# Editing an antibody Fv against a putative Ntn-hydrolase

The target was a putative Ntn-hydrolase superfamily protein from Alphaproteobacteria.

Target sequence: MSSITRIAPPTHPRTDFAYETECKEVLAPQLSGLLEAAESAGWDRRKAAYTIMFLAAKELSDKKEGSS

Starting Fv, with heavy chain (HC) and light chain (LC) each numbered sequentially: VH: EVQLVQSGAEVKKPGASVKVSCKASGYTFTDSIMHWVRQAPGQGLEWIGGIIPILGKAVYRRKFQGRVTMTADTSTSTVYMELSSLRSEDTAVYYCAREEQPGRLPVWGQGTLVTVSS VL: DVQVTQSPSSLSASVGDRVTITCRSSQSLLDSNGTSLLSWYLHKPGKAPQLLIYEGSNRESGVPDRFSGSGSGTDFTLTISSLQPEDFATYYCMQDGFLNFTFGQGTKVEIK

Predicted structure:
């Protein structure tokens, strides 16, 4: 239960170049935690990172209408 | 079973362009990267570039920058490589290869001979 | 750019011989997880390249036990413990950068 993801809200507006840096800093530990959990469950870490890359790409390429 | 089937041999004149296709089956096309590798007669294997089909984005070896274009058609599960301003040294067998995990290319197309001659 | 250099460029050997091919990288190929980003391929005329070894030492499924990969960092070795007639081919190492692969120049193995 306590591995609840805490993601800080942005402190820069989206039009500020610092927004991207802040977004990376906020999300990086969550990604590391996800990869550590996958590795502990027996997944190859490089394969897991590769898979996450394609999952993220799908979020950007899919319209939010299709499911399953 | 993963399969990559390439288009047939081509004969071209210097200065022309060639477009080679690679049709994929047996896996989710948008879940991996496709690479192109060539071998000229008497030469070694040479990586040309790779494309991420879900994004339609490609990266090319510097020496091919400006002459090569890689595209993907997700509706037909087909990747294309187009090489322009052909020279005799572009005569080679061109292969597509699927990257199944980072740096691992277990499945290759059968190869497409491109001959550039006057 | 990472460069990889194979040695020797060619060799002649008899069936049953132990064959060793080396690959040297201009930069360390060890990633932060301890994985060697180097693979080995076999290529015969008229056929597609065949993956033999990935991540430095992992044998691809279906590849005979006589093929093994070793080494780390900048120096890597492909060993064929007992050369067979079907092993005459050109062998390539490849450094496995993300969307940036580099093949060695190849080692032609000829059966004497």
């Amino acid at each position: 239960m306590s591995s609840i993801t805490r993601i800080a809200p942005p402190t820069h507006p989206r039009t500020d170049f610092a927004y991207e840096t802040e977004c990376k800093e906020v999300l990086a530990p969550q990604l590391s935690g996800l990869l550590e959990a996958a590795e502990s469950a027996g997944w190859d870490r490089r394969k897991a990172a590769y898979t996450i890359m394609f999952l993220a790409a799908k979020e950007l390429s899919d319209k939010k209408e299709g499911s399953s | 079973e993963v399969q990559l089937v390439q288009s047939g041999a081509e004969v071209k004149k210097p200065g022309a362009s060639v477009k080679v296709s690679c049709k994929a089956s047996g896996y989710t096309f948008t879940d991996s990267i496709m690479h192109w590798v060539r071998q000229a007669p008497g030469q070694g294997l040479e990586w040309i570039g790779g494309i991420i089909p879900i994004l339609g984005k490609a990266v090319y070896r510097r020496k091919f920058q400006g002459r090569v274009t890689m595209t993907a058609d997700t509706s037909t599960s087909t990747v294309y490589m187009e090489l322009s301003s052909l020279r005799s040294e572009d005569t080679a067998v061109y292969y597509c290869a699927r990257e199944e995990q980072p740096g691992r290319l277990p499945v290759w197309g059968q190869g497409t001979l491109v001959t550039v001659s006057s | 750019d990472v460069q990889v250099t194979q040695s020797p460029s060619s060799l002649s050997a008899s069936v049953g011989d132990r064959v060793t091919i080396t690959c040297r990288s201009s930069q360390s190929l060890l990633d932060s997880n301890g994985t060697s980003l180097l693979s080995w391929y076999l290529h015969k005329p008229g056929k597609a390249p065949q993956l033999l070894i990935y991540e430095g030492s992992n044998r691809e499924s279906g590849v005979p036990d006589r093929f093994s990969g070793s080494g780390s960092g900048t120096d890597f070795t492909l060993t064929i413990s007992s050369l067979q007639p079907e092993d005459f081919a050109t062998y390539y190492c490849m450094q496995d950068g993300f969307l940036n692969f580099t093949f060695g120049q190849g080692t032609k193995v000829e059966i004497k």

All structures and binding effects were computed rather than measured, and may be mistaken.

## Variant 1

HC I52V shortened a side chain resting on target F54, and LC L37F enlarged one against target R46. The predicted effect on binding was neutral, and the starting Fv remained the working design. Valine only grazed target F54, while phenylalanine kept the leucine's contact, suggesting some tolerance of size among hydrophobic residues.

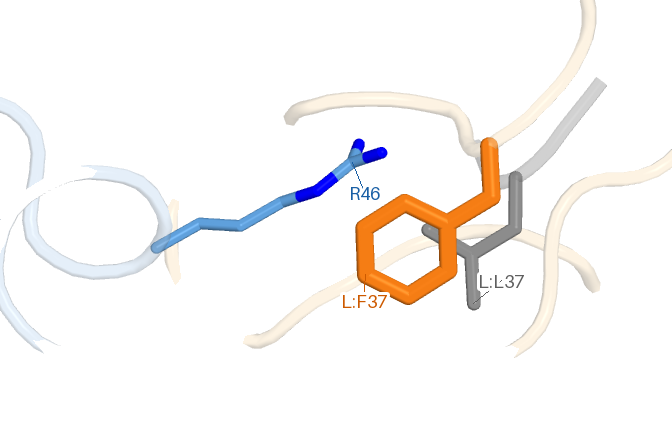
LC L37F beside target R46, with the old side chain gray, the new one orange and target residues blue. The close-ups each come from a single predicted structure, whose polar contacts are dashed; only those that persist from model to model count as bonds in the text.

## Variant 2

HC S32D added a charge where serine had brushed target Y50 and F54, and LC T35F replaced a threonine lying against target R46. The predicted consequence for complex formation was a loss, and neither edit was kept. No reliable binding geometry emerged to explain it.

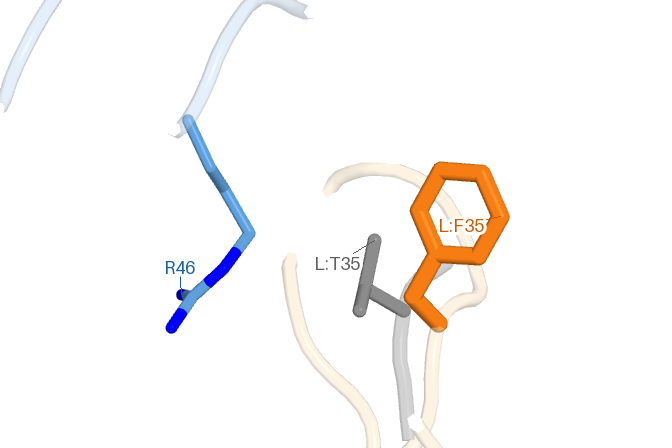
LC T35F near target R46, with the variant superimposed on the working design's pose.

## Variant 3

LC T35I removed the hydroxyl from that same threonine, and LC E60A trimmed a residue with no stable target contact. The binder was expected to bind about as tightly, and both edits were dropped. Neither new residue held a contact, so the threonine's packing against target R46 seemed dispensable.

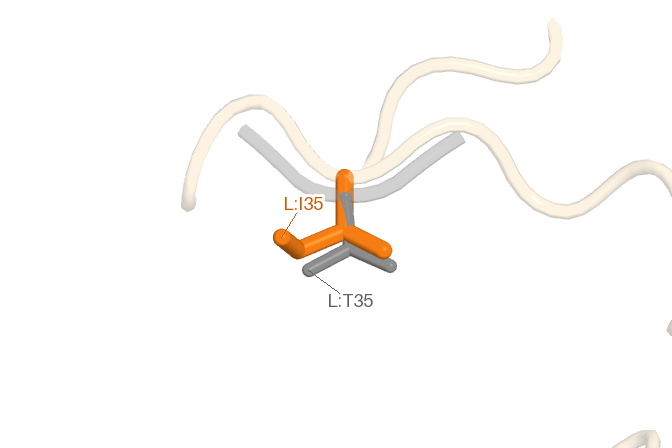
LC T35I, with the previous binder superimposed on the new pose.

## Variant 4

HC I33S shrank a residue touching target Y50 and F54, and HC Q101Y replaced one against target K47. The pair was modelled as binding-neutral and was not retained. Serine made a backbone hydrogen bond to target Y50, tyrosine met target K47 and Y50, and HC S32 settled against target Y50. These additions may have offset the lost isoleucine packing.

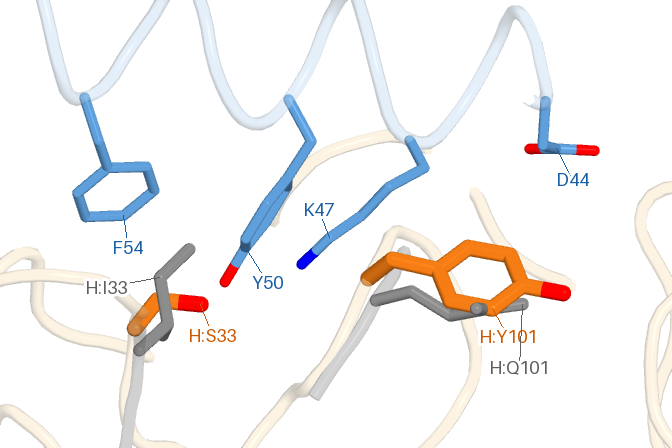
HC I33S and Q101Y among target D44, K47, Y50 and F54.

## Variant 5

HC S32Y enlarged the serine at the edge of target Y50 and F54. Predicted affinity was about the same, and serine stayed. The ring merely skimmed target F54, apparently adding little, and HC E99 lost its backbone hydrogen bond to target Y50.

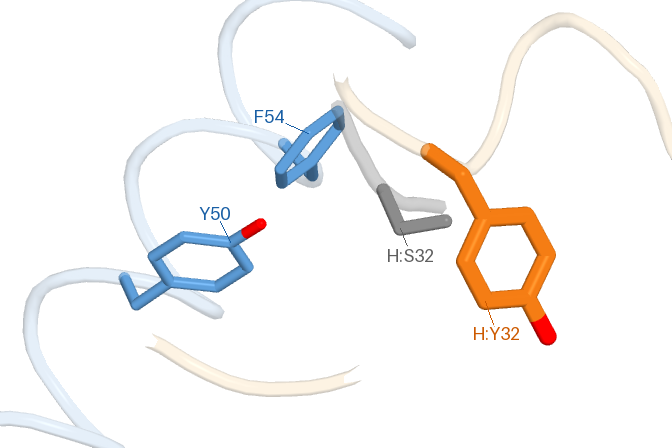
HC S32Y beside target Y50 and F54.

## Variant 6

HC I54F altered a CDR-H2 residue nestled against target F54, A57 and K58. HC E99L replaced a CDR-H3 glutamate that met target Y50 through packing and a backbone hydrogen bond. The prediction was unfavorable, and both were discarded. The complex could not be modelled reliably, leaving the responsible edit unknown.

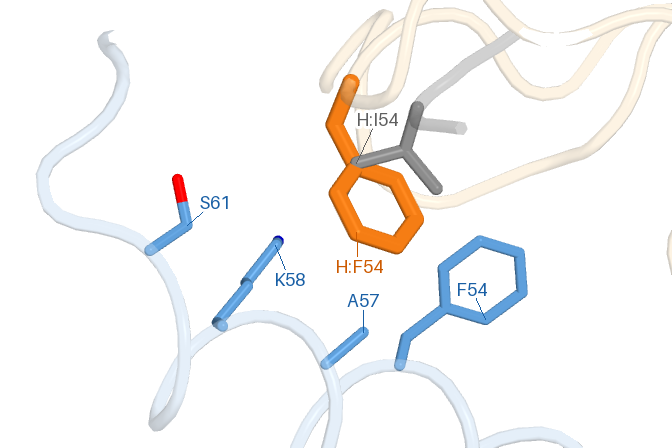
HC I54F with target F54, A57, K58 and S61.

## Variant 7

HC E99D shortened the glutamate on target Y50, and LC N33R replaced a CDR-L1 asparagine against target R45. The computed result was a gain in binding, and this variant became the working design.

Aspartate kept the existing contacts and added a hydrogen bond to target Y50, to which HC I33 also gained a backbone hydrogen bond. Arginine formed a salt bridge with target E39 while lying against the like-charged target R45. The new polar contacts plausibly outweighed that repulsion, although this comparison could not separate the edits.

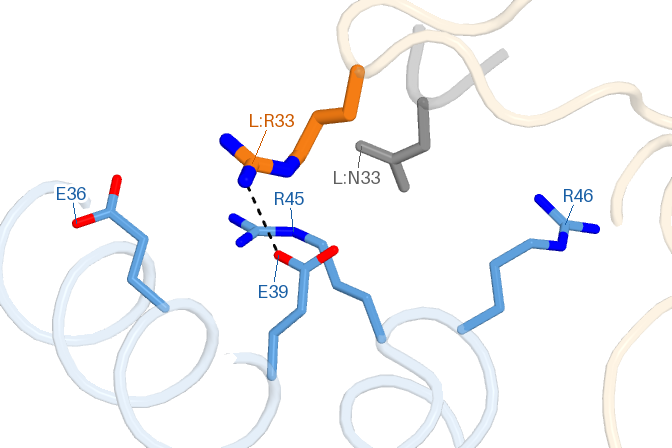
LC N33R among target E36, E39, R45 and R46.

## Variant 8

HC Q101Y replaced a glutamine that touched target K47 and now hydrogen-bonded to target D44. LC R33S removed the arginine contacting target E39 and R45. The binder was expected to bind less tightly, so neither edit was adopted. Tyrosine kept only the target K47 contact, and serine scarcely reached target R45. Losing the salt bridge, the hydrogen bond or both may have been responsible.

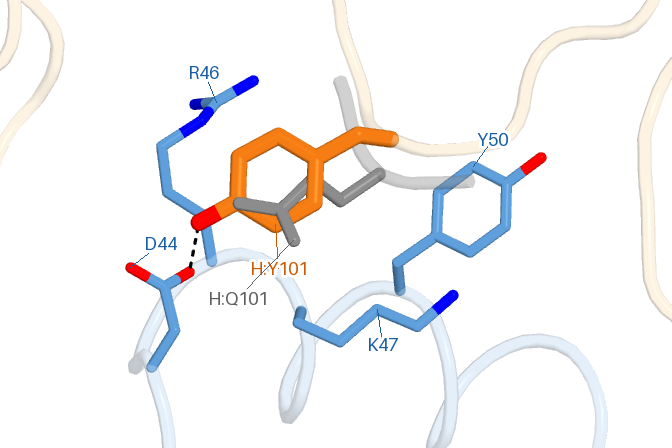
HC Q101Y with target D44, R46, K47 and Y50.

## Variant 9

HC E100Y changed a CDR-H3 residue whose only contact was a backbone hydrogen bond to target K47. The edit was predicted to help binding and joined the working design. Tyrosine preserved the bond and added packing against the lysine, probably because an aromatic ring suits the hydrocarbon stretch of that side chain.

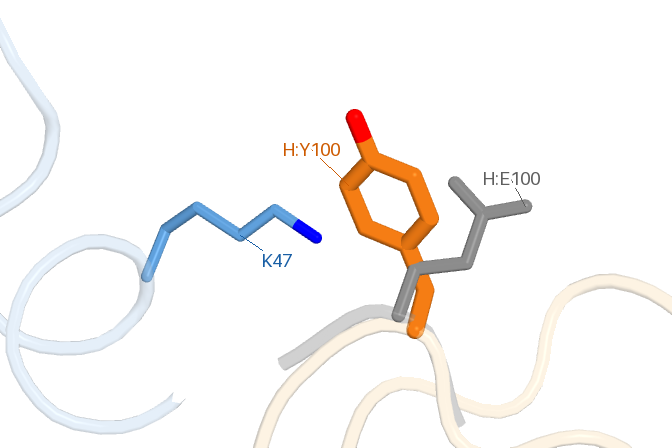
HC E100Y beside target K47.

## Variant 10

HC D31Q neutralized a residue in glancing contact with target Y50 and F54, and LC F98Y added a hydroxyl to the ring on target M53. Predicted affinity was far lower, and both were rejected. Glutamine remained peripheral, but tyrosine lost target M53. HC I52 and I54 also left target F54, and HC Q101 lost its bond to target D44. A hydroxyl may have suited the nonpolar methionine contact poorly, though neither edit was tested alone.

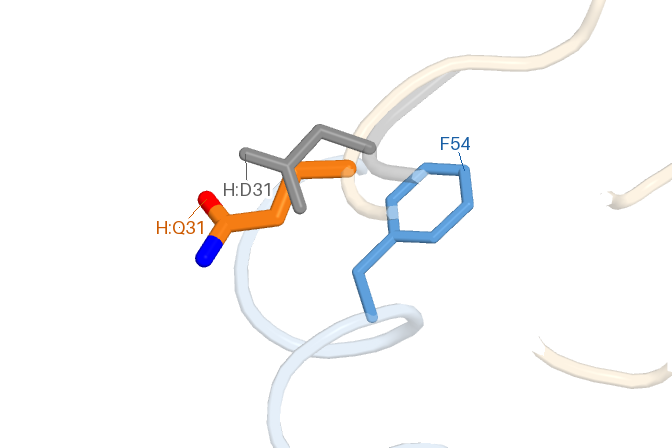
HC D31Q near target F54.

## Variant 11

HC D99E restored the original glutamate where aspartate had packing and a backbone hydrogen bond with target Y50. The prediction was strongly unfavorable, and aspartate stayed. Glutamate made the same contacts, but HC I33 lost its bond to target Y50, HC I52 left target F54, and HC Y100 no longer packed against target K47. With these particular neighbors, one extra methylene apparently unsettled the wider interface.

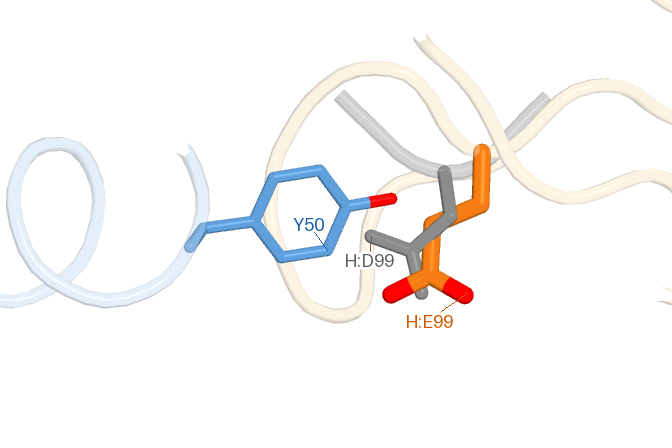
HC D99E beside target Y50.

## Variant 12

HC D99Y replaced the aspartate on target Y50, and LC T35D put an acid where threonine now only brushed target R46. A large loss of binding was computed, and the working design stood. There was no dependable model of the complex, so crowding by tyrosine remained only a possibility.

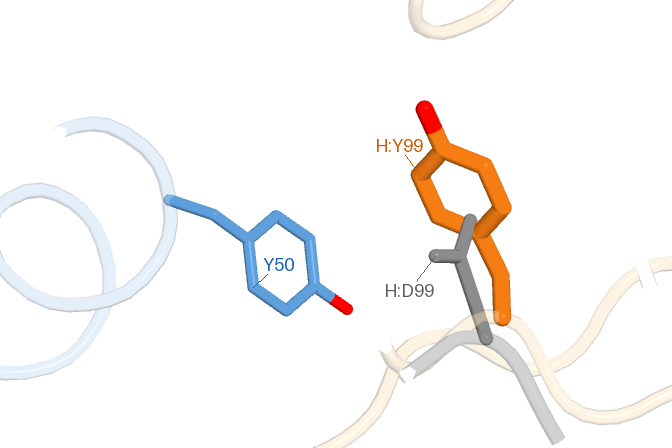
HC D99Y beside target Y50.

## Variant 13

HC D31E lengthened the acid bordering target Y50 and F54, and LC L37N replaced the leucine against target R46 with a polar residue. The binder was expected to bind far less tightly, and both edits were dropped. Its placement was too uncertain to reveal why.

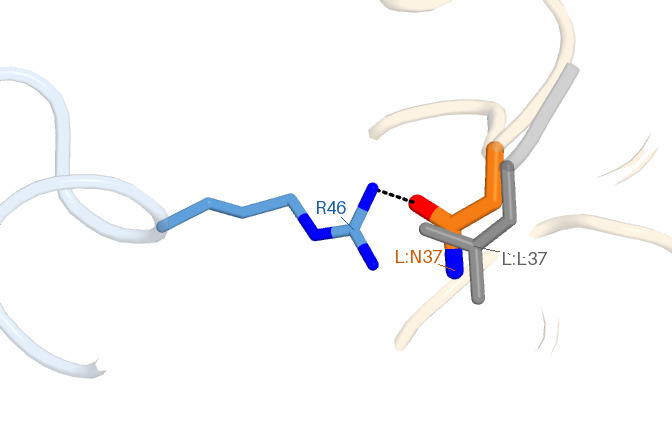
LC L37N beside target R46.

## Variant 14

HC S32F enlarged the serine grazing target Y50 and F54, and LC L37D made the leucine against target R46 an acid. Together they were predicted to hinder binding and were not kept. Phenylalanine packed against target Y50, and the new aspartate added a salt bridge to target R46. However, HC D99 traded its backbone bond to target Y50 for another hydrogen bond, and HC Q101 lost its bond to target D44. The rearrangement, or the cost of stripping water from a charge, may have outweighed the new contacts.

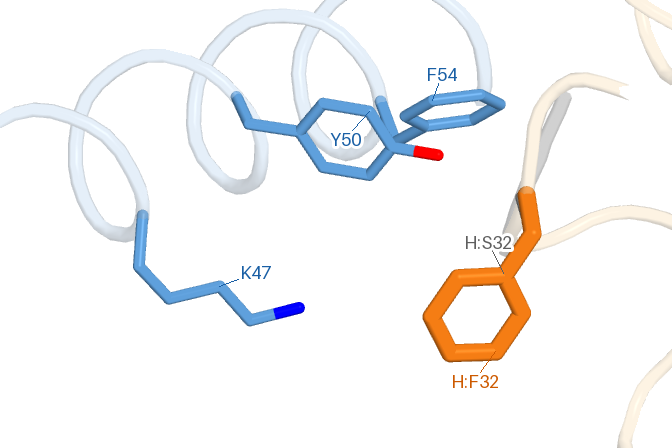
HC S32F with target K47, Y50 and F54.

## Variant 15

HC D99E again lengthened the acid on target Y50, while HC Q101V replaced the glutamine contacting target D44 and K47. Predicted affinity was higher, and both edits entered the working design.

Valine gave up the bond to target D44 but packed against target K47 and Y50. Glutamate still lay against target Y50, with a side-chain hydrogen bond replacing the backbone one. HC S32 gained packing on that tyrosine as HC I33 lost it, and HC P102 and LC L37 left target R46. Since HC D99E alone had fared far worse, valine probably let the loop accommodate the longer acid.

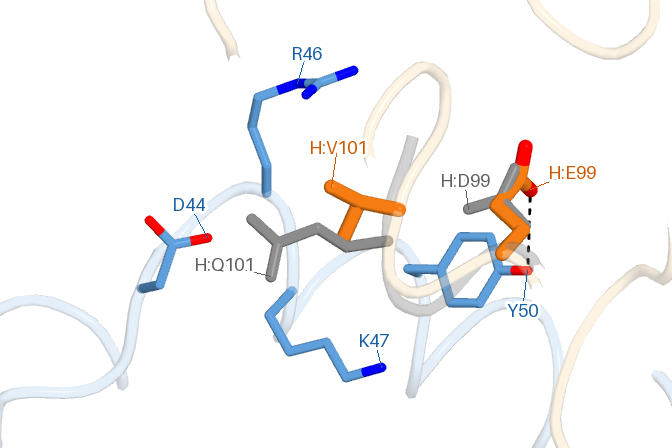
HC Q101V and D99E among target D44, R46, K47 and Y50.

## Variant 16

HC D31F placed a ring at the fringe of target Y50 and F54, and HC E99W replaced the glutamate hydrogen-bonded to target Y50. The prediction was strongly unfavorable, and neither was retained. Tryptophan may have been too bulky, but no trustworthy geometry supported an explanation.

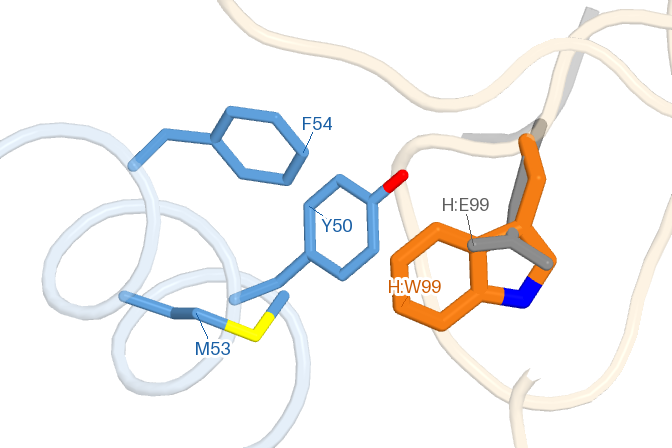
HC E99W near target Y50, M53 and F54, with the variant superimposed on the working design's pose.

## The resulting design and the target's preferences

Variant 15 was the best overall, differing from the start by HC E100Y, HC Q101V and LC N33R. It was predicted to bind far better than the starting Fv, with moderate confidence in its interface.

Final sequence: VH: EVQLVQSGAEVKKPGASVKVSCKASGYTFTDSIMHWVRQAPGQGLEWIGGIIPILGKAVYRRKFQGRVTMTADTSTSTVYMELSSLRSEDTAVYYCAREYVPGRLPVWGQGTLVTVSS VL: DVQVTQSPSSLSASVGDRVTITCRSSQSLLDSRGTSLLSWYLHKPGKAPQLLIYEGSNRESGVPDRFSGSGSGTDFTLTISSLQPEDFATYYCMQDGFLNFTFGQGTKVEIK

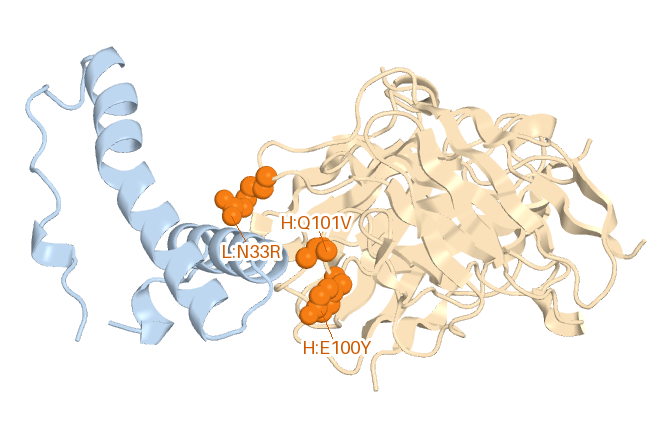
The final complex, with the target pale blue, the binder pale orange and side chains differing from the start as orange spheres.

The predictions favored a CDR-H3 fitted around the helical target residues K47 and Y50: an acid at HC 99, tyrosine at HC 100 and a compact hydrophobic residue at HC 101. The acid's length depended on context, with aspartate suiting HC Q101 and glutamate working alongside HC V101. Hydrophobic HC I33, I52, I54 and L55 covered the patch around target F54 and A57, while LC F98 met target M53. Arginine was favored at LC 33, although it was never tested alone and its salt bridge was absent from the final model.

The predictions argued against leucine or aromatics at HC 99, polar residues at LC 37, tyrosine at LC 98 and changes to HC D31, though each warning came from paired edits. Overall, they favored preserving the shared packing around target K47, Y50 and F54 over adding one attractive contact.